# Reading the interface of a minibinder against an Armatimonas TPR protein

The target, a tetratricopeptide repeat (TPR) protein from Armatimonas: MEFASWWGMMQLFHRPQPRVTVAQLLSWAEAQVARGVPRQAICQEWLQQHRCAGTPDLKSIYEQAERQLFGEMVARDLRGSELEKMRRTDEAIAEYEAIVADGFLGAHPYERLQALYLARGDYDSALRVSQARVRTLSLIRPPTPPSWDETPPLRLVAING

The starting 87-residue minibinder: GKAARIALKILLKLEKETREKIKKLKKEHKRLVKEGKPENKKRKRGLALIIANDKKLLKVILILIKLQIKQVIKDDKEDRKTGKPTN

The predicted pose of the binder on its target:
Amino acid sequence: MEFASWWGMMQLFHRPQPRVTVAQLLSWAEAQVARGVPRQAICQEWLQQHRCAGTPDLKSIYEQAERQLFGEMVARDLRGSELEKMRRTDEAIAEYEAIVADGFLGAHPYERLQALYLARGDYDSALRVSQARVRTLSLIRPPTPPSWDETPPLRLVAING
Amino acid sequence: GKAARIALKILLKLEKETREKIKKLKKEHKRLVKEGKPENKKRKRGLALIIANDKKLLKVILILIKLQIKQVIKDDKEDRKTGKPTN
């Protein structure tokens, strides 16, 4: 599914929906991921909705949904790290590859995959991962159209820790 | 505001780390070139391509830094107008 289709679907969520809940957002996100939407793209959209939301309740809903979805990627990164410590390297690679496919913004899985592939002499996979990192960072959007001036803050705090 | 400054600090750290990574990869590539062993041909090529791609990553990071600096400046302007920090 292309990003344009995702954007069209987000227009439906911008209409008045006084009963939007975190659980509904997460269920919806799971369906989008099953259709090929990267989890990180959903996180970036929810960060924008959080910033633009007109009420504290709506802001809190988007913040909580984004935190939960991003946290799932962080948990997989941590699990990959634990598997590496156990010398279960193929399983660690699978965890890191899954969150690379999610478009995860954190540096850690990209750096670990590159190092692991280089150690195996798999330079093609190491290059592919490096290229994926460039594409992932390019998903961070510039400031929104003329009606507002603000650039959304980057979600990088947990990524580089 | 505060969030924009935190994001800028993180981006500046990422820039520094990316430059250091490129430097380390260049050292290893130079070592393999100096060694001149034919069994290292694939490794030399692979490192050269990865170095080129990490330079592209650095360009993206620098663009993001420029955008974040603009956001910090905008936040500071709004703080002066309102006397309250922007989020």

The site is mostly helical. Binder helix 2 runs along a largely hydrophobic strip formed by target Tyr123, Leu127, Val134, Leu137 and Ile140, with polar Ser130 partway along. Helix 1 meets target Gln114 and the region around Leu156.

All structures and binding effects here come from computation, and none has been measured. Each variant is built on, and compared with, the best design so far, called the incumbent.

## Helix 2 and the contact with target Gln114

The first edit is binder Ile50 to Trp, replacing a side chain that rests against target Ala126 and Leu127. It yields a far looser binder in the prediction. No reliable bound arrangement emerges, possibly because the indole is too large for the space.

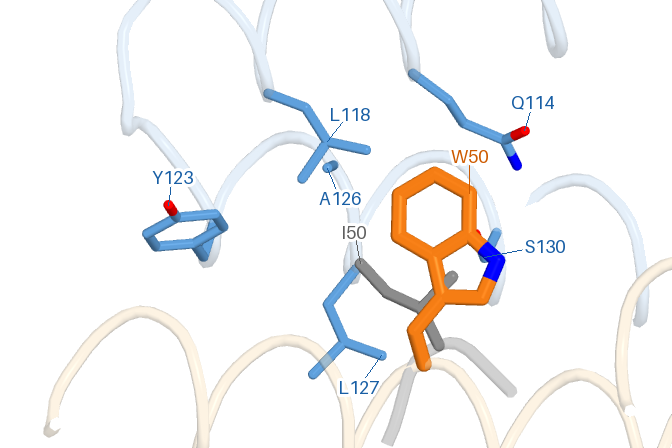
Binder Ile50 to Trp near target Tyr123, Ala126 and Leu127, with the old side chain gray, the new one orange and target residues blue. Dashes in these pictures mark polar contacts in a single prediction; the discussion ignores those that don't recur across predictions.

Next, binder Lys21 to Leu is paired with Gln71 to Ser. The lysine hydrogen-bonds to target Gln114, and the glutamine to the backbone of target Thr151. Once both edits are made, the binder is expected to grip much more loosely. Leu21 only grazes Gln114, and Ser71 has no lasting partner. The lost hydrogen bonds are a likely cause, though their effects cannot be separated.

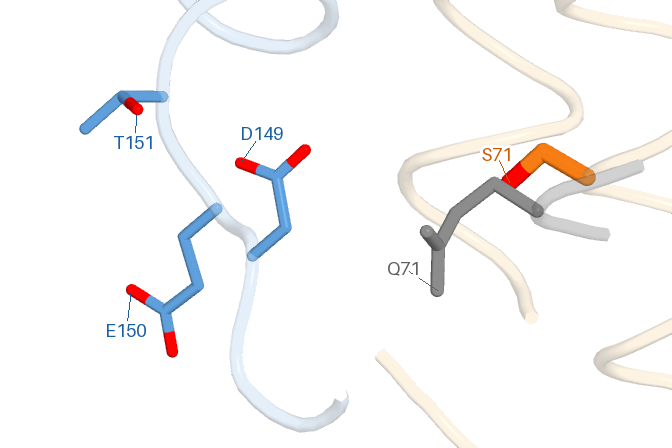
Binder Gln71 to Ser beside target Asp149, Glu150 and Thr151.

Binder Glu78 to Asn changes a helix 2 residue with no stable target contact. This variant should, by the model, bind about as well as the incumbent, which stays. Asn78 also finds no partner, so the charge here seems to matter little.

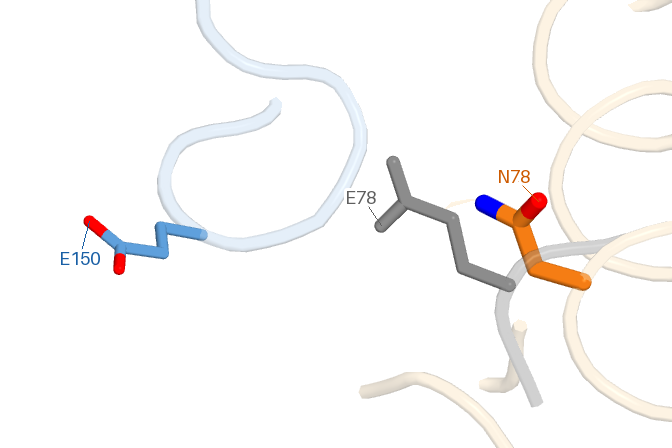
Binder Glu78 to Asn, shown with target Glu150.

Binder Ala7 to Leu comes with Lys21 to His, both on helix 1. The alanine brushes target Leu154, while the lysine bonds to target Gln114. Introducing the pair is predicted to lower binding sharply. Leu7 meets target Ile140, and His21 keeps the Gln114 bond while leaning on target Glu111. The binder shifts, its Ile61 gaining target Leu137 and its Ile10 losing target Val157. Added bulk or lost positive charge could be responsible.

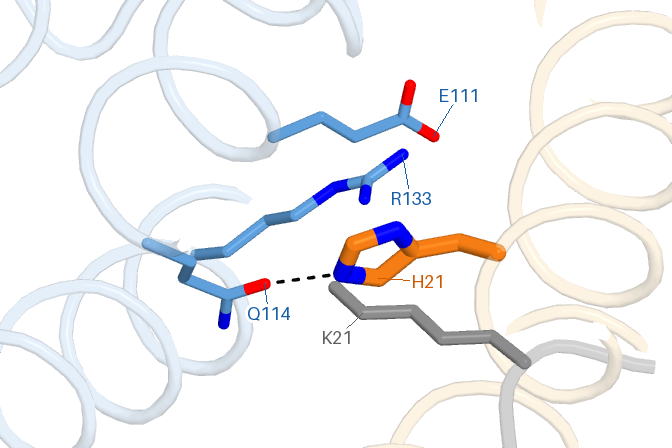
Binder Lys21 to His among target Glu111, Gln114 and Arg133.

Binder Leu57 to Tyr alters a mid-helix residue nestled against target Arg133, Val134 and Leu137. Here, modelled binding suffers badly. Tyrosine touches the same residues, but the binder moves, suggesting that the larger ring fits only by disturbing the seating of the helix.

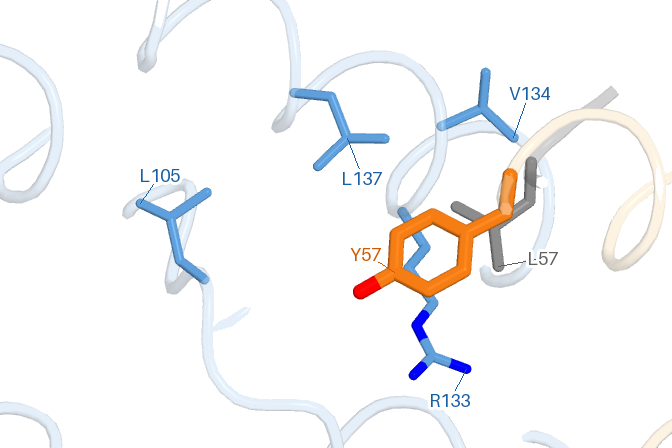
Binder Leu57 to Tyr against target Arg133, Val134 and Leu137.

## Around target Glu111 and Leu137

Binder Glu17 to Arg reverses the charge of a helix 1 residue that has no steady partner. Applied to this binder, it yields tighter predicted binding and is carried forward. Arg17 forms a salt bridge with target Glu111 and hydrogen-bonds to target Asn160, including its backbone. The binder shifts, and its Leu64 leaves target Ile140. Facing an acid with a positive side chain probably explains the gain.

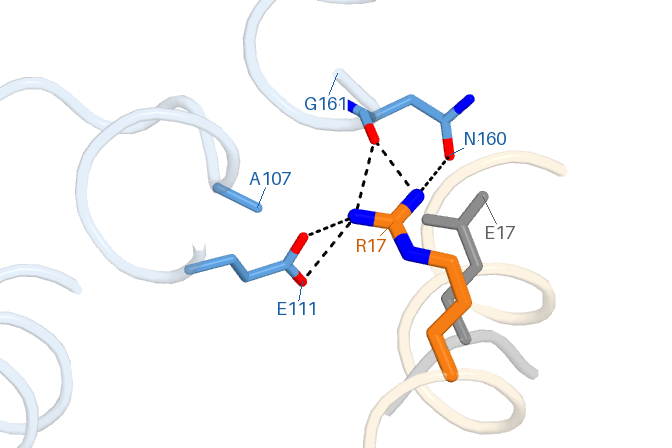
Binder Glu17 to Arg near target Glu111 and Asn160.

On helix 2, binder Val60 to Ala accompanies Ile63 to Arg. The valine lies against target Leu137, and the isoleucine makes no consistent contact. With these edits made, the binder is computed to grip more tightly, so both join the incumbent. Ala60 just skims Leu137 and Arg63 skims target Pro142, while binder Asn53 gains target Leu127 and binder Leu64 recovers target Ile140. The helix may settle better, but neither edit can be credited alone.

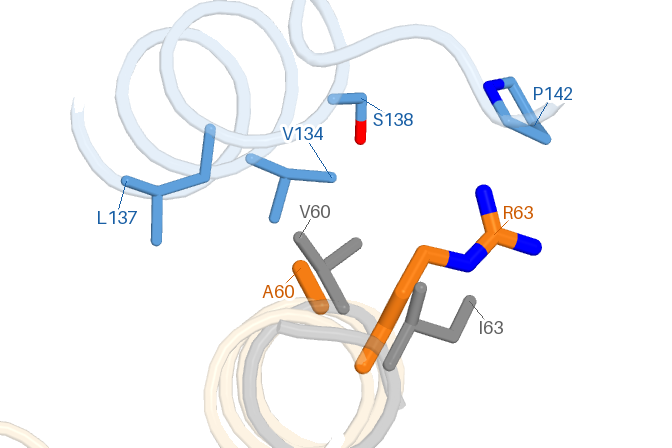
Binder Val60 to Ala and Ile63 to Arg alongside target Leu137, Ser138 and Pro142.

## Target Tyr123, Leu127 and the polar patch

Binder Arg43 to Tyr replaces the helix 2 residue lying against target Tyr123. The variant is expected to bind far less tightly than the incumbent. The model cannot place it with confidence; perhaps a rigid ring cannot follow the target tyrosine as a flexible, positive side chain can.

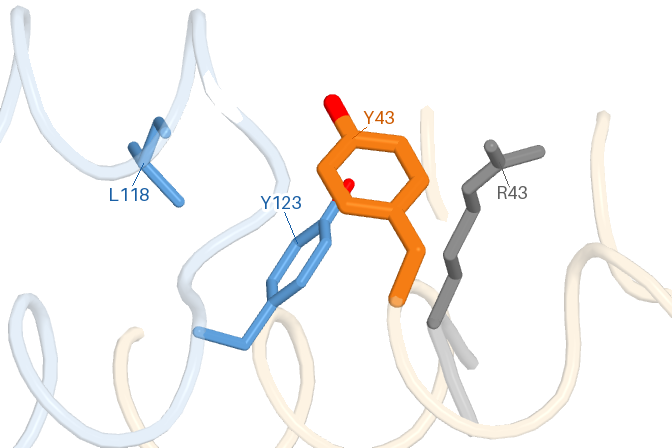
Binder Arg43 to Tyr, overlaid on the earlier design's pose, near target Leu118 and Tyr123.

Binder Arg17 to Tyr and Lys21 to Ser together replace the partners of target Glu111 and Gln114. Introducing them lowers predicted binding steeply, and no convincing complex forms. Tyrosine cannot make the salt bridge and serine is probably too short to reach Gln114, so either could contribute.

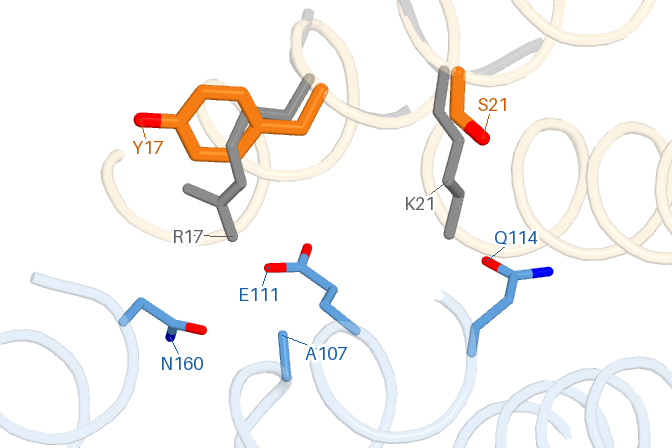
Binder Arg17 to Tyr and Lys21 to Ser, overlaid on the earlier design's pose, near target Glu111 and Gln114.

Binder Asp54 to Leu changes a helix 2 residue that hydrogen-bonds to target Ser130 in the incumbent. Computed binding suffers heavily, and the binder's placement becomes uncertain. Leucine's side chain cannot hydrogen-bond, so it may leave polar target groups covered but unsatisfied.

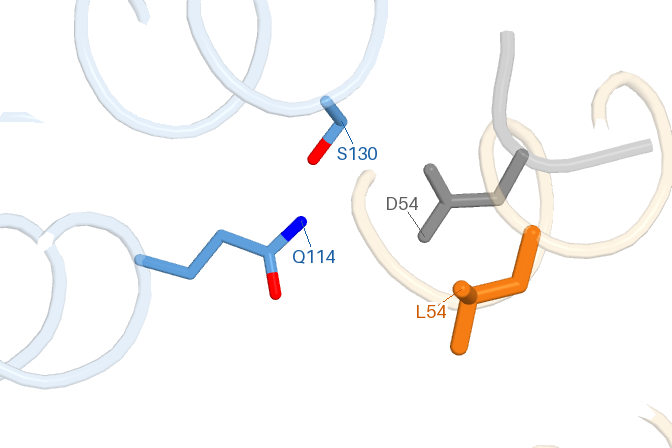
Binder Asp54 to Leu beside target Gln114 and Ser130.

Binder Arg17 to Glu puts the starting residue in place of the salt-bridge partner of target Glu111. This edit yields a looser binder in the model. Glu17 holds no steady contact, binder Leu47 loses target Tyr123, and binder Asn53 loses target Leu127. That supports the charge-pairing explanation, and Arg17 stays.

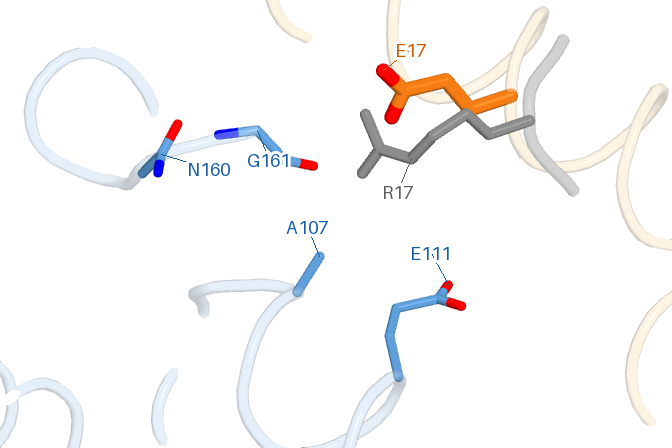
Binder Arg17 to Glu near target Glu111 and Asn160.

Binder Leu49 to Trp enlarges a helix 2 residue resting on target Leu127. Once it is made, the predicted grip is much looser. Trp49 still reaches Leu127, but binder Asn53 and Asp54 lose hydrogen bonds to target Ser130. The ring plausibly pushes these polar neighbors out of position.

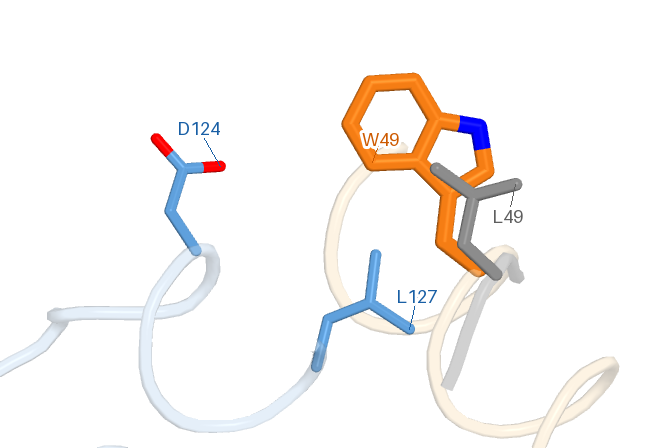
Binder Leu49 to Trp next to target Asp124 and Leu127.

## Target Ala107 and the ends of the strip

Binder Leu14 to Trp changes a helix 1 residue in only glancing contact with target Ala107, Glu111 and Arg133. This variant is predicted to bind more tightly and becomes the incumbent. Trp14 presses against target Ala107 and Leu137, although binder Ile10 loses target Leu156. The indole appears to fill space that leucine leaves open.

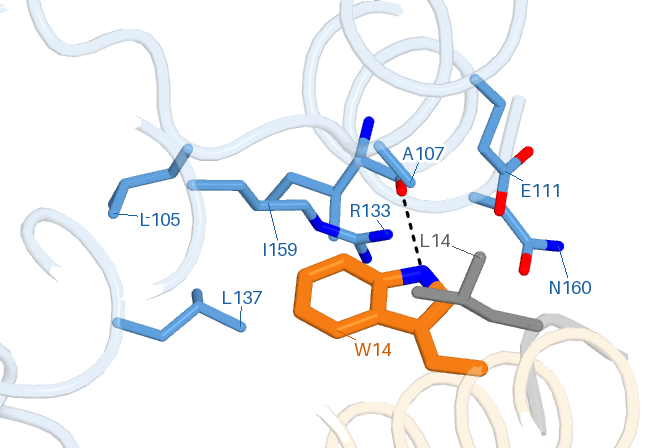
Binder Leu14 to Trp among target Ala107, Glu111, Arg133 and Leu137.

Binder Arg43 to Lys revisits the contact with target Tyr123. Introducing it leaves modelled binding essentially intact, and the incumbent keeps arginine. Lysine lies against the same ring, which suggests that either long, positive side chain suits this aromatic surface.

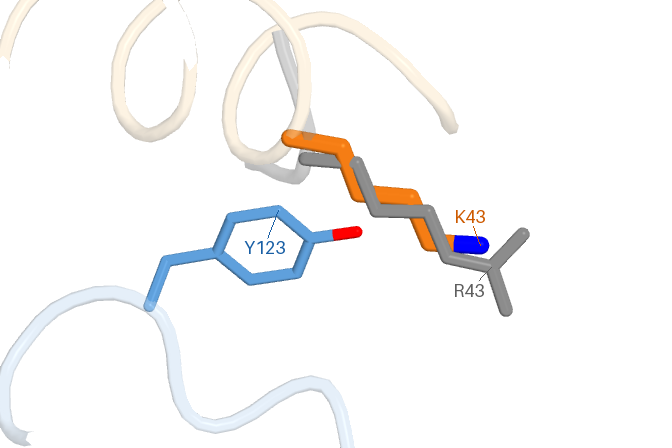
Binder Arg43 to Lys beside target Tyr123.

Binder Leu67 to Ala shortens a helix 2 residue touching Pro142 in a target loop. Predicted binding is about the same, and the incumbent stands. Alanine still meets the proline, so the rest of the leucine probably adds little.

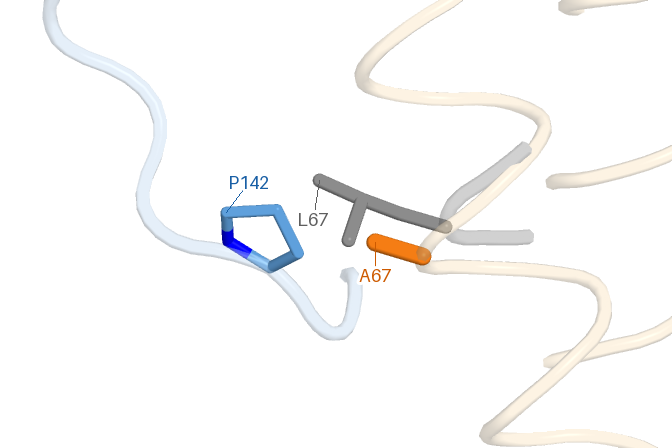
Binder Leu67 to Ala beside target Pro142.

## The whole interface

The best design carries Leu14 to Trp, Glu17 to Arg, Val60 to Ala and Ile63 to Arg. It is predicted to bind far better than the start, with a confidently modelled interface.

Its sequence: GKAARIALKILLKWEKRTREKIKKLKKEHKRLVKEGKPENKKRKRGLALIIANDKKLLKAILRLIKLQIKQVIKDDKEDRKTGKPTN

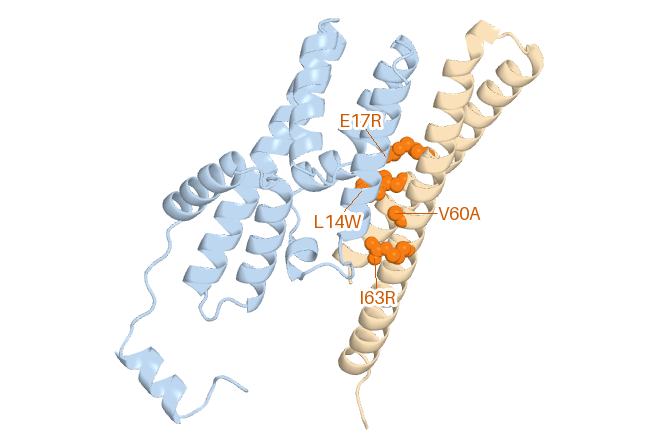
The final complex, with the target pale blue, the binder pale orange and side chains that differ from the start as orange spheres.

On binder helix 1, the predictions favor a large aromatic at 14 against target Ala107 and Leu137, and a positive residue at 17 facing target Glu111. They also support keeping Lys21 for target Gln114, though it is only ever changed alongside another residue.

On binder helix 2, they favor Arg or Lys at 43, aliphatic side chains at 49, 50 and 57 along the hydrophobic strip, and Asp54 bonding to target Gln114 and Ser130. Binder Ala60 and Arg63 are favored as a pair, and in the final model the arginine bonds to the backbone of target Leu137, Ser138 and Ile140. Binder positions 67 and 78 tolerate the edits tried.

The predictions argue against aromatic rings at binder positions 43, 49, 50 and 57, an acid at 17, and a hydrophobic replacement for Asp54. Added bulk fares best at 14, where the original side chain hardly reaches the target.